Computed swaps in a 76-residue minibinder against a DUF4468 domain-containing protein

The target is a DUF4468 domain-containing protein from Sinomicrobium.

Target sequence: MKTYYVLLLMIFSMAAQAQLKPTHIFLSTGEKMVVKGKLRRDVFIYKRYDGDKRKKIGFDEIDHVDIFETKDSITRYRRIRVQDEEKPVVVQEVKTGKVNLYMASFGVRTAMPMSSAGGFGGFGIPMTYDIENYYLRREGEKKAVHLGANKLFTNNFREAASDYFKDCPPLVEKIQQKTFKKRHLKEIVRFYNTECR

Starting binder sequence: MSKLEKAFKALGIEPMEKNFNEFSESQRITAVREILKARGKAYKEAGLLDELEALIKFLKDNGFVDDQDVEEVLEQ

The two are predicted to dock like this:
């Protein structure tokens, strides 16, 4: 009984990943395309009509795409440039405002150590992890930043975030007091966009 | 081998769909930090605390993790 449920879930997941979703592609030219598509790495795969072969379009031609998760729910993707990084990154818009929050997700695999002291040989079972990488960009700026990986801020999140948000002393106070930590980046951006001038 | 590639090897990180060189530097650093957090619990349960501390020291000395990352790993 349990085994066939696991197999069915695996089959369902594979089929769902193949499915194209209603999408609006907003080209750099200002033209809008209404298609069905999906994001694959740094390119967008799409069809205009059900009988068409799938086509690819790069984000060098795209301003942004809106993928309709439901009738009333979209996920927006765009390409951004990042300070001190040569390659642009395709990211999801997580929050928008005076400061925008973007996220790129990618998968990695690693084997965890197992205890050998209990009489078993140590070996790891590979585990898959989705890594979420966050970026900030102020409205009107050309490049985004990754706090704590910037040469200017040498991996101290509290210092980097305090400097980035220094025009909002109440927010800096919360960061310095560790009320807001690195894991609260979404809350930090929400606070800045709603509570700071 | 760069220090960041050495960190990937020390953490056993195997990229799924991209080669190491296809990631940006910030993506590589974020992967190191997140996998260290995941490993912290496993190392403690396996009784490998000296190994965990050596790994944390290596990553911190090379600027890949900060004090907040270390606190999170050690507190879990």
């Amino acid at each position: 009984m349990k085994t066939y449920y696991v197999l069915l879930l695996m089959i369902f997941s594979m089929a769902a990943q193949a499915q194209l979703k209603p999408t609006h592609i907003f080209l750099s030219t200002g033209e809008k395309m209404v298609v069905k598509g999906k994001l694959r790495r740094d390119v967008f795969i799409y069809k205009r009509y059900d009988g068409d072969k799938r086509k690819k379009i790069g984000f060098d031609e795209i301003d942004h795409v809106d993928i309709f998760e439901t009738k009333d729910s979209i996920t927006r993707y765009r390409r951004i440039r990042v300070q001190d990084e040569e390659k642009p990154v395709v990211v999801q818009e997580v929050k928008t405002g005076k400061v925008n929050l973007y996220m790129a997700s990618f998968g990695v695999r690693t084997a965890m150590p197992m205890s050998s002291a209990g009489g078993f040989g140590g070996f790891g079972i590979p585990m898959t992890y989705d890594i979420e990488n966050y970026y900030l960009r102020r409205e009107g700026e050309k490049k985004a930043v990754h706090l704590g990986a910037n040469k200017l801020f040498t991996n101290n999140f509290r210092e980097a975030a305090s400097d980035y948000f220094k025009d909002c002393p109440p927010l800096v106070e919360k960061i310095q007091q560790k009320t807001f930590k690195k894991r609260h980046l979404k809350e930090i951006v929400r606070f800045y966009n709603t509570e700071c001038r | 081998m760069s220090k960041l590639e050495k960190a990937f090897k020390a953490l056993g990180i195997e990229p799924m769909e991209k080669n190491f060189n296809e990631f940006s530097e910030s993506q590589r650093i974020t992967a190191v930090r997140e996998i260290l957090k995941a490993r912290g619990k496993a190392y403690k349960e396996a009784g490998l605390l000296d190994e965990l501390e050596a790994l944390i020291k290596f990553l911190k000395d090379n600027g890949f993790v900060d004090d907040q990352d270390v606190e999170e790993v050690l507190e879990q």

Every structure described here is a model, and every effect on binding is a computed judgement of the modelled interface, not a laboratory measurement.

1. The first trial made the swap Ala38Glu in helix 2 of the starting binder, which served as the first parent sequence. Ala38 packed against Tyr129 of the target. The swap was expected to leave the complex with the target essentially unchanged, so the parent sequence stayed as it was. Glu38 still lay against Tyr129, probably because the carbon part of its longer side chain can cover the ring much as alanine did.

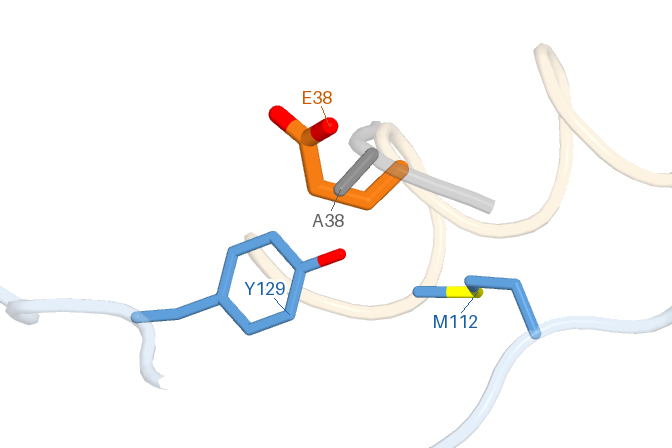
Close-up of Ala38Glu with target residues Met112 and Tyr129; the old side chain is gray, the new one orange and the target's residues blue. In every panel, a dashed line is a polar contact in that particular model; a bond that most other predictions lack is treated as absent in the text.

2. The second trial swapped Ile29Val, also in helix 2. Ile29 made only slight contact with the target's Ala149. With Ile29Val, predicted binding came out about equal to that of the parent sequence, which was retained. Val29 had no steady contact with the target, while the binder's unchanged Ala46 now packed on Met114. Since the original contact was so slight, shortening the side chain probably cost little.

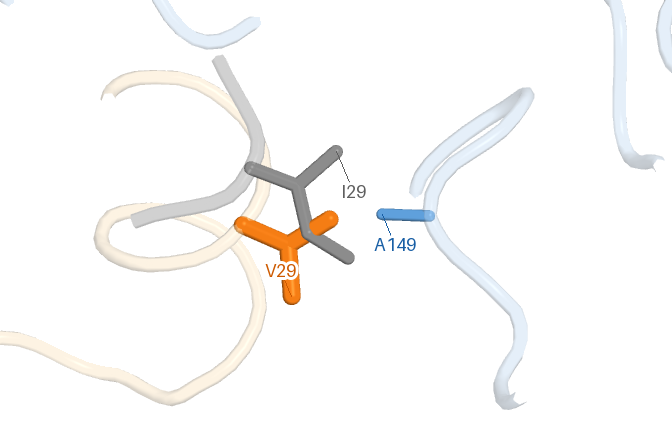
Close-up of Ile29Val with target residue Ala149.

3. The third trial swapped Gly63Ser in a binder loop. The backbone of Gly63 hydrogen-bonded to the target's Asn155. The predicted change in binding for Gly63Ser was none, and the parent sequence was kept. Ser63 lost that hydrogen bond and only grazed Thr154 and Asn155. The contacts do not show what made up for the loss; the bond may simply have contributed little.

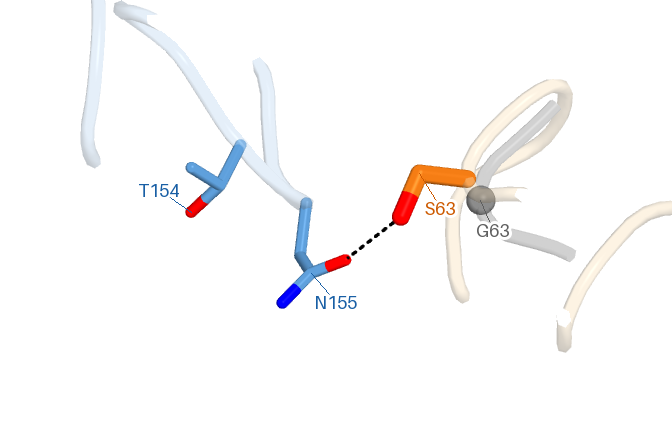
Close-up of Gly63Ser with target residues Thr154 and Asn155.

4. The fourth trial combined Met16Phe/Glu17Asp/Arg33Lys/Glu45Asp. In one loop, Met16 paired backbone to backbone with the target's Gly107 and packed on Gly107, Val108 and Thr128, while the backbone of Glu17 bonded to Arg41. In helix 2, the side chain of Arg33 bonded to the backbone of Gly148, close to the like-charged Lys182, and Glu45 grazed Ser115. The model read this set as a loss for binding, and none of it was carried forward. Phe16, Asp17 and Asp45 had no steady contact with the target; Lys33 kept the Gly148 bond and added one to the backbone of Asn155. The bulkier ring at position 16 may have fitted poorly there, but the four swaps were not separated.

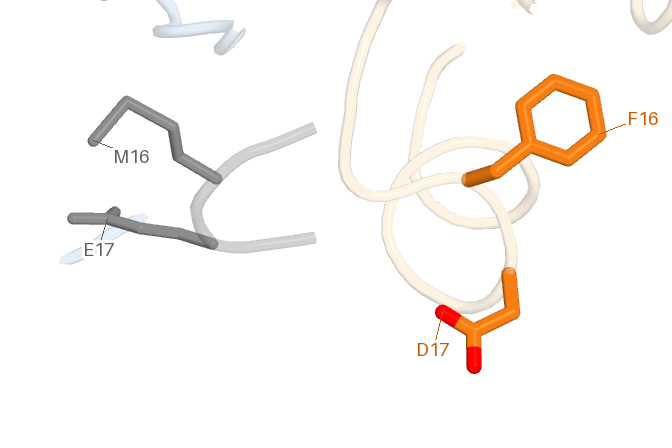
Close-up of Met16Phe and Glu17Asp, with the old binder laid onto the new pose; no target residue is close enough to be drawn.

5. The fifth trial took one swap from that set, Glu17Asp, and made it alone. As before, the backbone of Glu17 bonded to the target's Arg41. Set against the parent sequence, Glu17Asp was predicted to outperform it, and it was carried forward. Asp17 made the same backbone bond to Arg41 and kept the negative charge on a shorter side chain. The listed contacts therefore do not explain the gain.

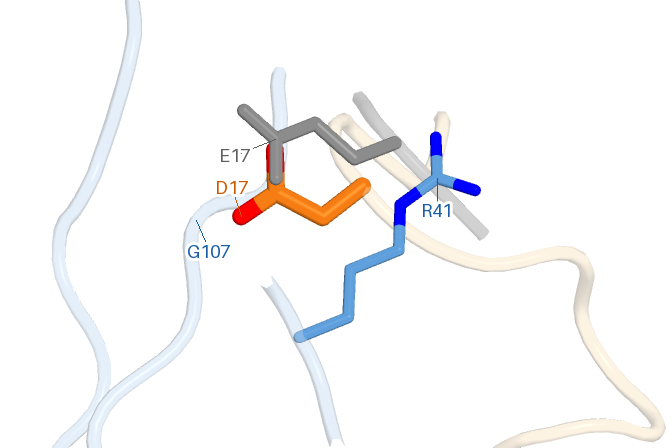
Close-up of Glu17Asp with target residues Arg41 and Gly107.

6. The sixth trial combined Glu14Val/Glu22Pro/Glu45Arg/Glu72Phe. Glu14, in a loop, paired backbone to backbone with the target's Arg109 and formed a salt bridge with it. Glu22 grazed Lys87, and Glu45 and Glu72 had no steady contact. Together the swaps were expected to lower affinity for the target by a large margin, and the parent sequence stood. Val14 kept the backbone pairing and packed on Arg109, but could not form the salt bridge. Pro22 gained a backbone bond to Lys87; Arg45 and Phe72 touched nothing steadily. The binder also shifted on the target, losing the Gly12 bond to Thr110 and the Lys18 salt bridge with Asp42. Removing the acid that faced Arg109 probably hurt, although the blame cannot be assigned to one swap.

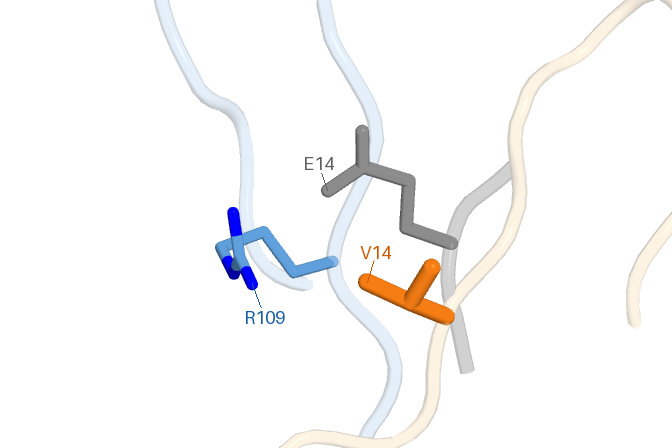
Close-up of Glu14Val with target residue Arg109.

7. The seventh trial combined Gly12Glu/Lys18Phe/Ser24Thr/Gln27Glu. The backbone of Gly12 bonded to the target's Thr110, Lys18 formed a salt bridge with Asp42, and Ser24 hydrogen-bonded to Glu85 and packed on it. Gln27, in helix 2, packed on Phe106 and Asn133. The set was expected to strengthen the complex with the target, and all four swaps were carried forward. Glu12 kept the Thr110 bond. Phe18 gave up the salt bridge and packed on Arg41 and Phe106, Thr24 kept only its packing on Glu85, and Glu27 formed a salt bridge with Arg41 while staying against Phe106. The new acid near Arg41 and the aromatic ring near Phe106 are plausible sources of the gain, but neither was tested alone.

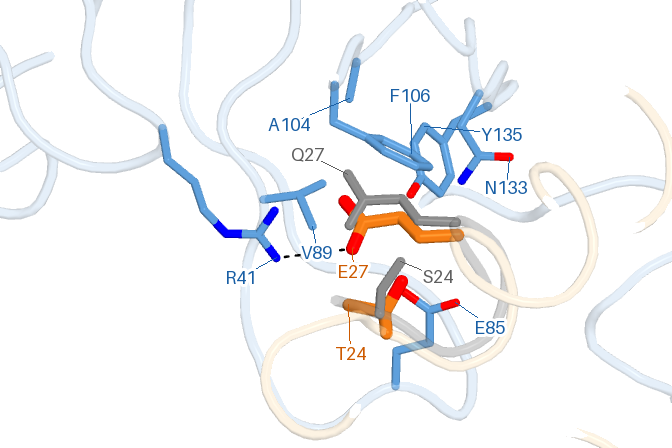
Close-up of Gln27Glu and Ser24Thr with target residues Arg41, Glu85, Val89, Ala104, Phe106, Asn133 and Tyr135.

8. The eighth trial combined Ser26Gln/Glu27Ala/Arg39Val/Ala46Ile, all in helix 2. Ser26 hydrogen-bonded to the target's Glu85, Asn133 and Tyr135 and packed on His146. Glu27 held its salt bridge with Arg41, Arg39 bonded to Thr110 and to the backbone of Ala111 while packing on Met112, and Ala46 packed on Met114 and Ser115. With this set, predicted binding came out far weaker than for the parent sequence, which was kept. Gln26 packed on His146 and Ala149 without the hydrogen bonds, Ala27 kept only Phe106, Val39 packed on Met112 and Pro113, and Ile46 moved to Ser116 and Ala117. The likely cause is the loss of several polar and charged contacts at once.

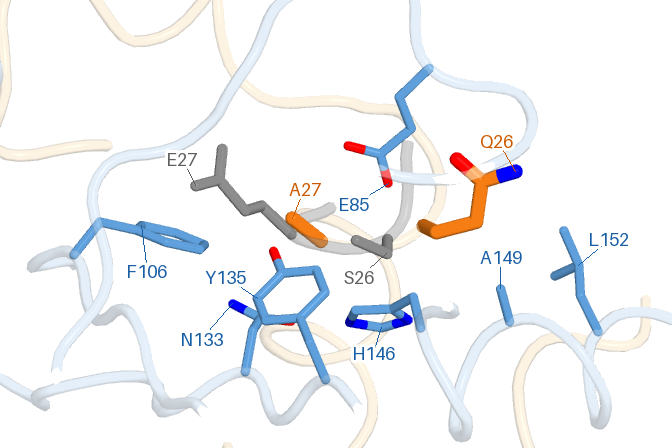
Close-up of Ser26Gln and Glu27Ala with target residues Glu85, Phe106, Asn133, Tyr135, His146, Ala149 and Leu152.

9. The ninth trial swapped Arg39Lys alone. Arg39 had the same contacts with the target's Thr110, Ala111 and Met112 as before. The predicted change in binding was a decrease, and the parent sequence stayed. Lys39 nevertheless kept every one of those contacts. Elsewhere, Ala42 no longer packed on Met112, and Asp67 lost its links to Asn156 and Arg158. The contacts at position 39 do not explain the drop; arginine's larger charged group may simply suit the site better.

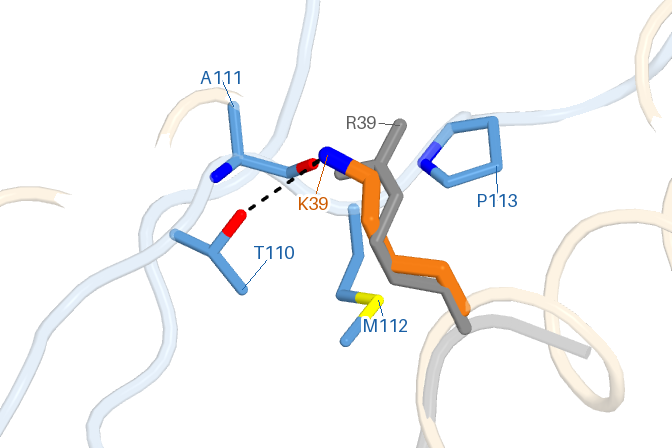
Close-up of Arg39Lys with target residues Thr110, Ala111, Met112 and Pro113.

10. The tenth trial swapped Gln68Glu in helix 4. Gln68 packed on the target's Lys181, and its side chain bonded to the backbone of Lys182. The swap was judged a non-event for predicted binding, and Gln68 was retained. Glu68 kept both contacts and also packed on Lys182, while Asp67 again lost its links to Asn156 and Arg158. A negative charge beside two lysines may have offset that loss.

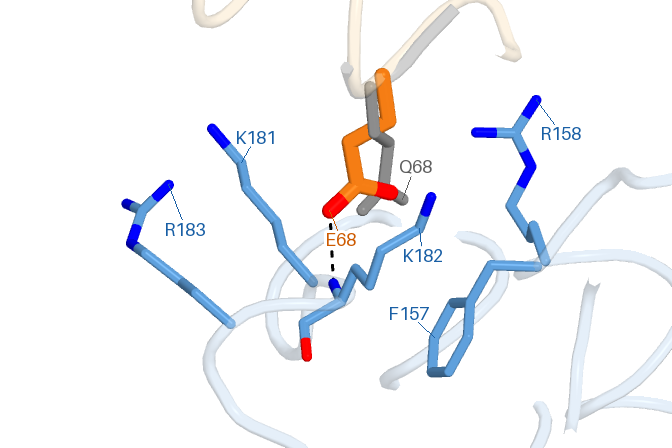
Close-up of Gln68Glu with target residues Phe157, Arg158, Lys181, Lys182 and Arg183.

11. The eleventh trial swapped Leu4Ile in helix 1, where Leu4 had no steady contact with the target. Set against the parent sequence, Leu4Ile was predicted to match it, and the parent was kept. Ile4 did not touch the target either, and a few packing contacts elsewhere were lost. The two side chains are alike in size and greasiness, which probably explains the small effect.

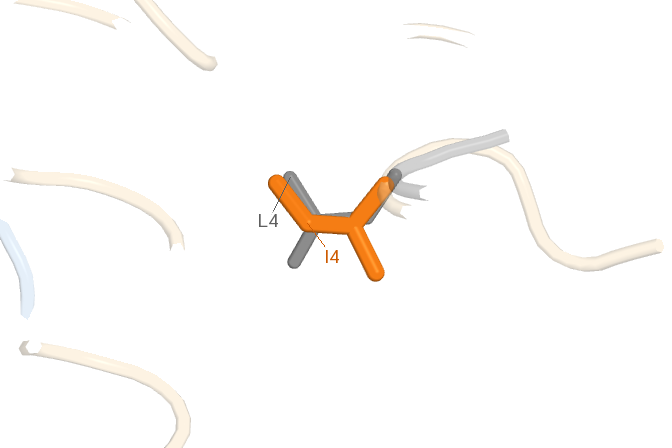
Close-up of Leu4Ile; no target residue is close enough to be drawn.

12. The twelfth trial combined Glu14Thr/Met16Asp/Glu27Asp/Thr30Ser. Glu14 had its backbone pairing and salt bridge with the target's Arg109, and Met16 packed on Gly107, Val108, Arg109 and Thr128. Glu27 held Arg41, and Thr30 packed on Ile131 and Asn133 and hydrogen-bonded to Asn133 and His146. The set was expected to lower affinity for the target sharply, and it was dropped. Thr14 kept only the backbone pairing. Asp16 formed a salt bridge with Arg109 but packed on Gly107 alone, Asp27 exchanged Arg41 for a bond to Asn133, and Ser30 lost Ile131 and His146. A charged group probably replaces methionine's greasy packing poorly, though the other swaps may share the cost.

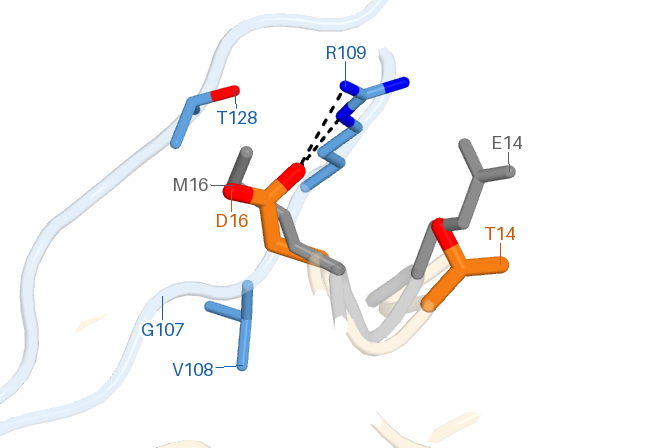
Close-up of Met16Asp and Glu14Thr with target residues Gly107, Val108, Arg109 and Thr128.

13. The thirteenth trial swapped Met16Leu alone, at the position just described. The swap was expected to leave the complex with the target about as strong as before, and Met16 was retained. Leu16 kept the backbone pairing with Gly107 and all the packing on Gly107, Val108, Arg109 and Thr128. Leucine is also greasy and of similar size, which probably accounts for the match.

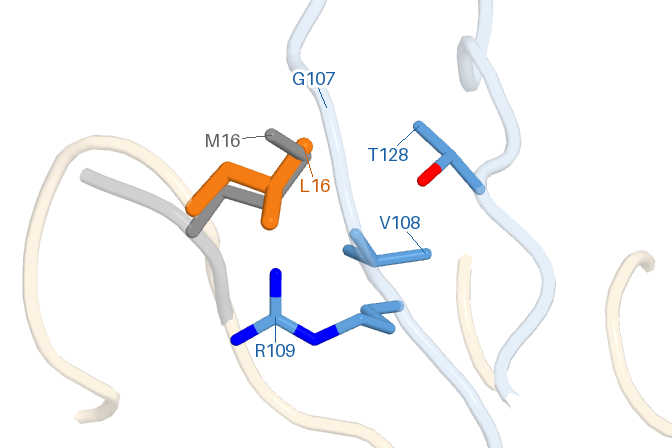
Close-up of Met16Leu with target residues Gly107, Val108, Arg109 and Thr128.

14. The fourteenth trial combined Glu12Asn/Glu34Arg/Ile35Glu/Glu71Ser. The backbone of Glu12 bonded to the target's Thr110, Glu34 packed on Ile131, Ile35 packed on Val108, Thr110, Tyr129 and Ile131, and Glu71 grazed Lys178. With this set, predicted binding came out much weaker than for the parent sequence, which stood. Asn12 bonded to Ala111 instead, Arg34 packed on Tyr129 and Ile131, Glu35 kept only Thr110, and Ser71 had no steady contact. The binder also shifted on the target. Placing a charge where isoleucine had met a largely greasy patch is the likeliest problem, but it was not isolated.

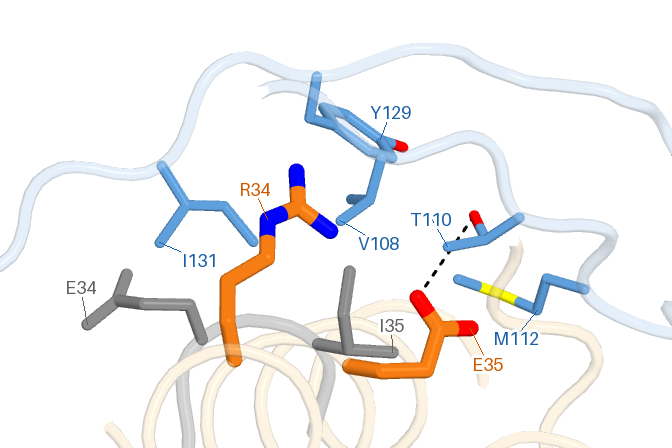
Close-up of Ile35Glu and Glu34Arg with target residues Val108, Thr110, Met112, Tyr129 and Ile131.

15. The fifteenth trial combined Thr30Phe/Ala31Leu/Tyr43Trp/Asp67His. Thr30 touched the target's Ile131, Asn133 and His146, Ala31 packed on Phe106, Tyr43 packed on Pro113, and Asp67 bonded to Asn156 and formed a salt bridge with Arg158. The predicted change in binding was a large decrease, and the set was not adopted. The model could not place this binder reliably, so its new contacts cannot be read. Added bulk at positions 30 and 31 may have crowded the interface, but that remains a guess.

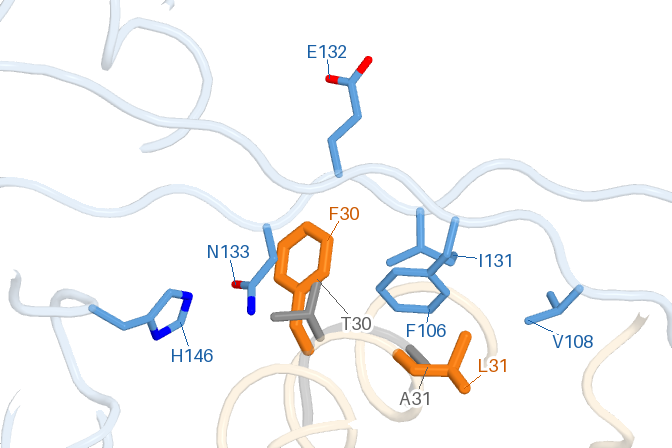
Close-up of Thr30Phe and Ala31Leu with target residues Phe106, Val108, Ile131, Glu132, Asn133 and His146.

The best design overall was the one reached in the seventh trial, carrying Gly12Glu/Glu17Asp/Lys18Phe/Ser24Thr/Gln27Glu. It was predicted to bind far better than the starting binder.

Final binder sequence: MSKLEKAFKALEIEPMDFNFNEFTESERITAVREILKARGKAYKEAGLLDELEALIKFLKDNGFVDDQDVEEVLEQ

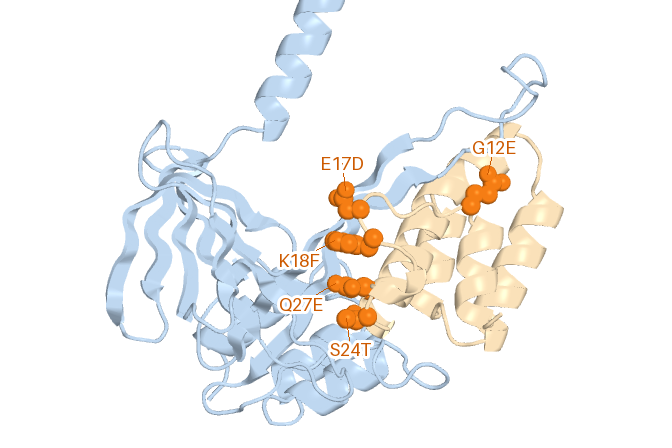
The whole final complex, with the target pale blue, the binder pale orange and the side chains that differ from the start shown as orange spheres.

What this target wants from a binder, as far as the predictions go, is a loop and a helix with different jobs. In the loop, the backbones of binder residues 12, 14 and 16 bond along the target strand from Gly107 to Thr110. Position 16 favors a medium-sized greasy side chain, methionine or leucine; phenylalanine and aspartate appeared only in sets that lost. Glutamate at 14 suits the target's Arg109, and both sets that removed it fell far behind. Around the target's Arg41, aspartate at 17 helped by itself, while phenylalanine at 18 and glutamate at 27 helped only as part of a set.

In helix 2, the predictions favor isoleucine at 35 against Val108, Tyr129 and Ile131, arginine rather than lysine at 39, and small polar residues at 26 and 30 near Asn133 and His146. Position 38 accepts alanine or glutamate. In helix 4, position 68 accepts glutamine or glutamate beside the target's lysines. Asp66 and Asp69 form salt bridges with Lys182, but neither was varied.

The things to avoid are charge at 16 or 35, loss of the acids at 14 and 27, and bulk at 30 and 31. Each of these warnings rests on combined swaps, so each remains a likelihood, not a settled rule.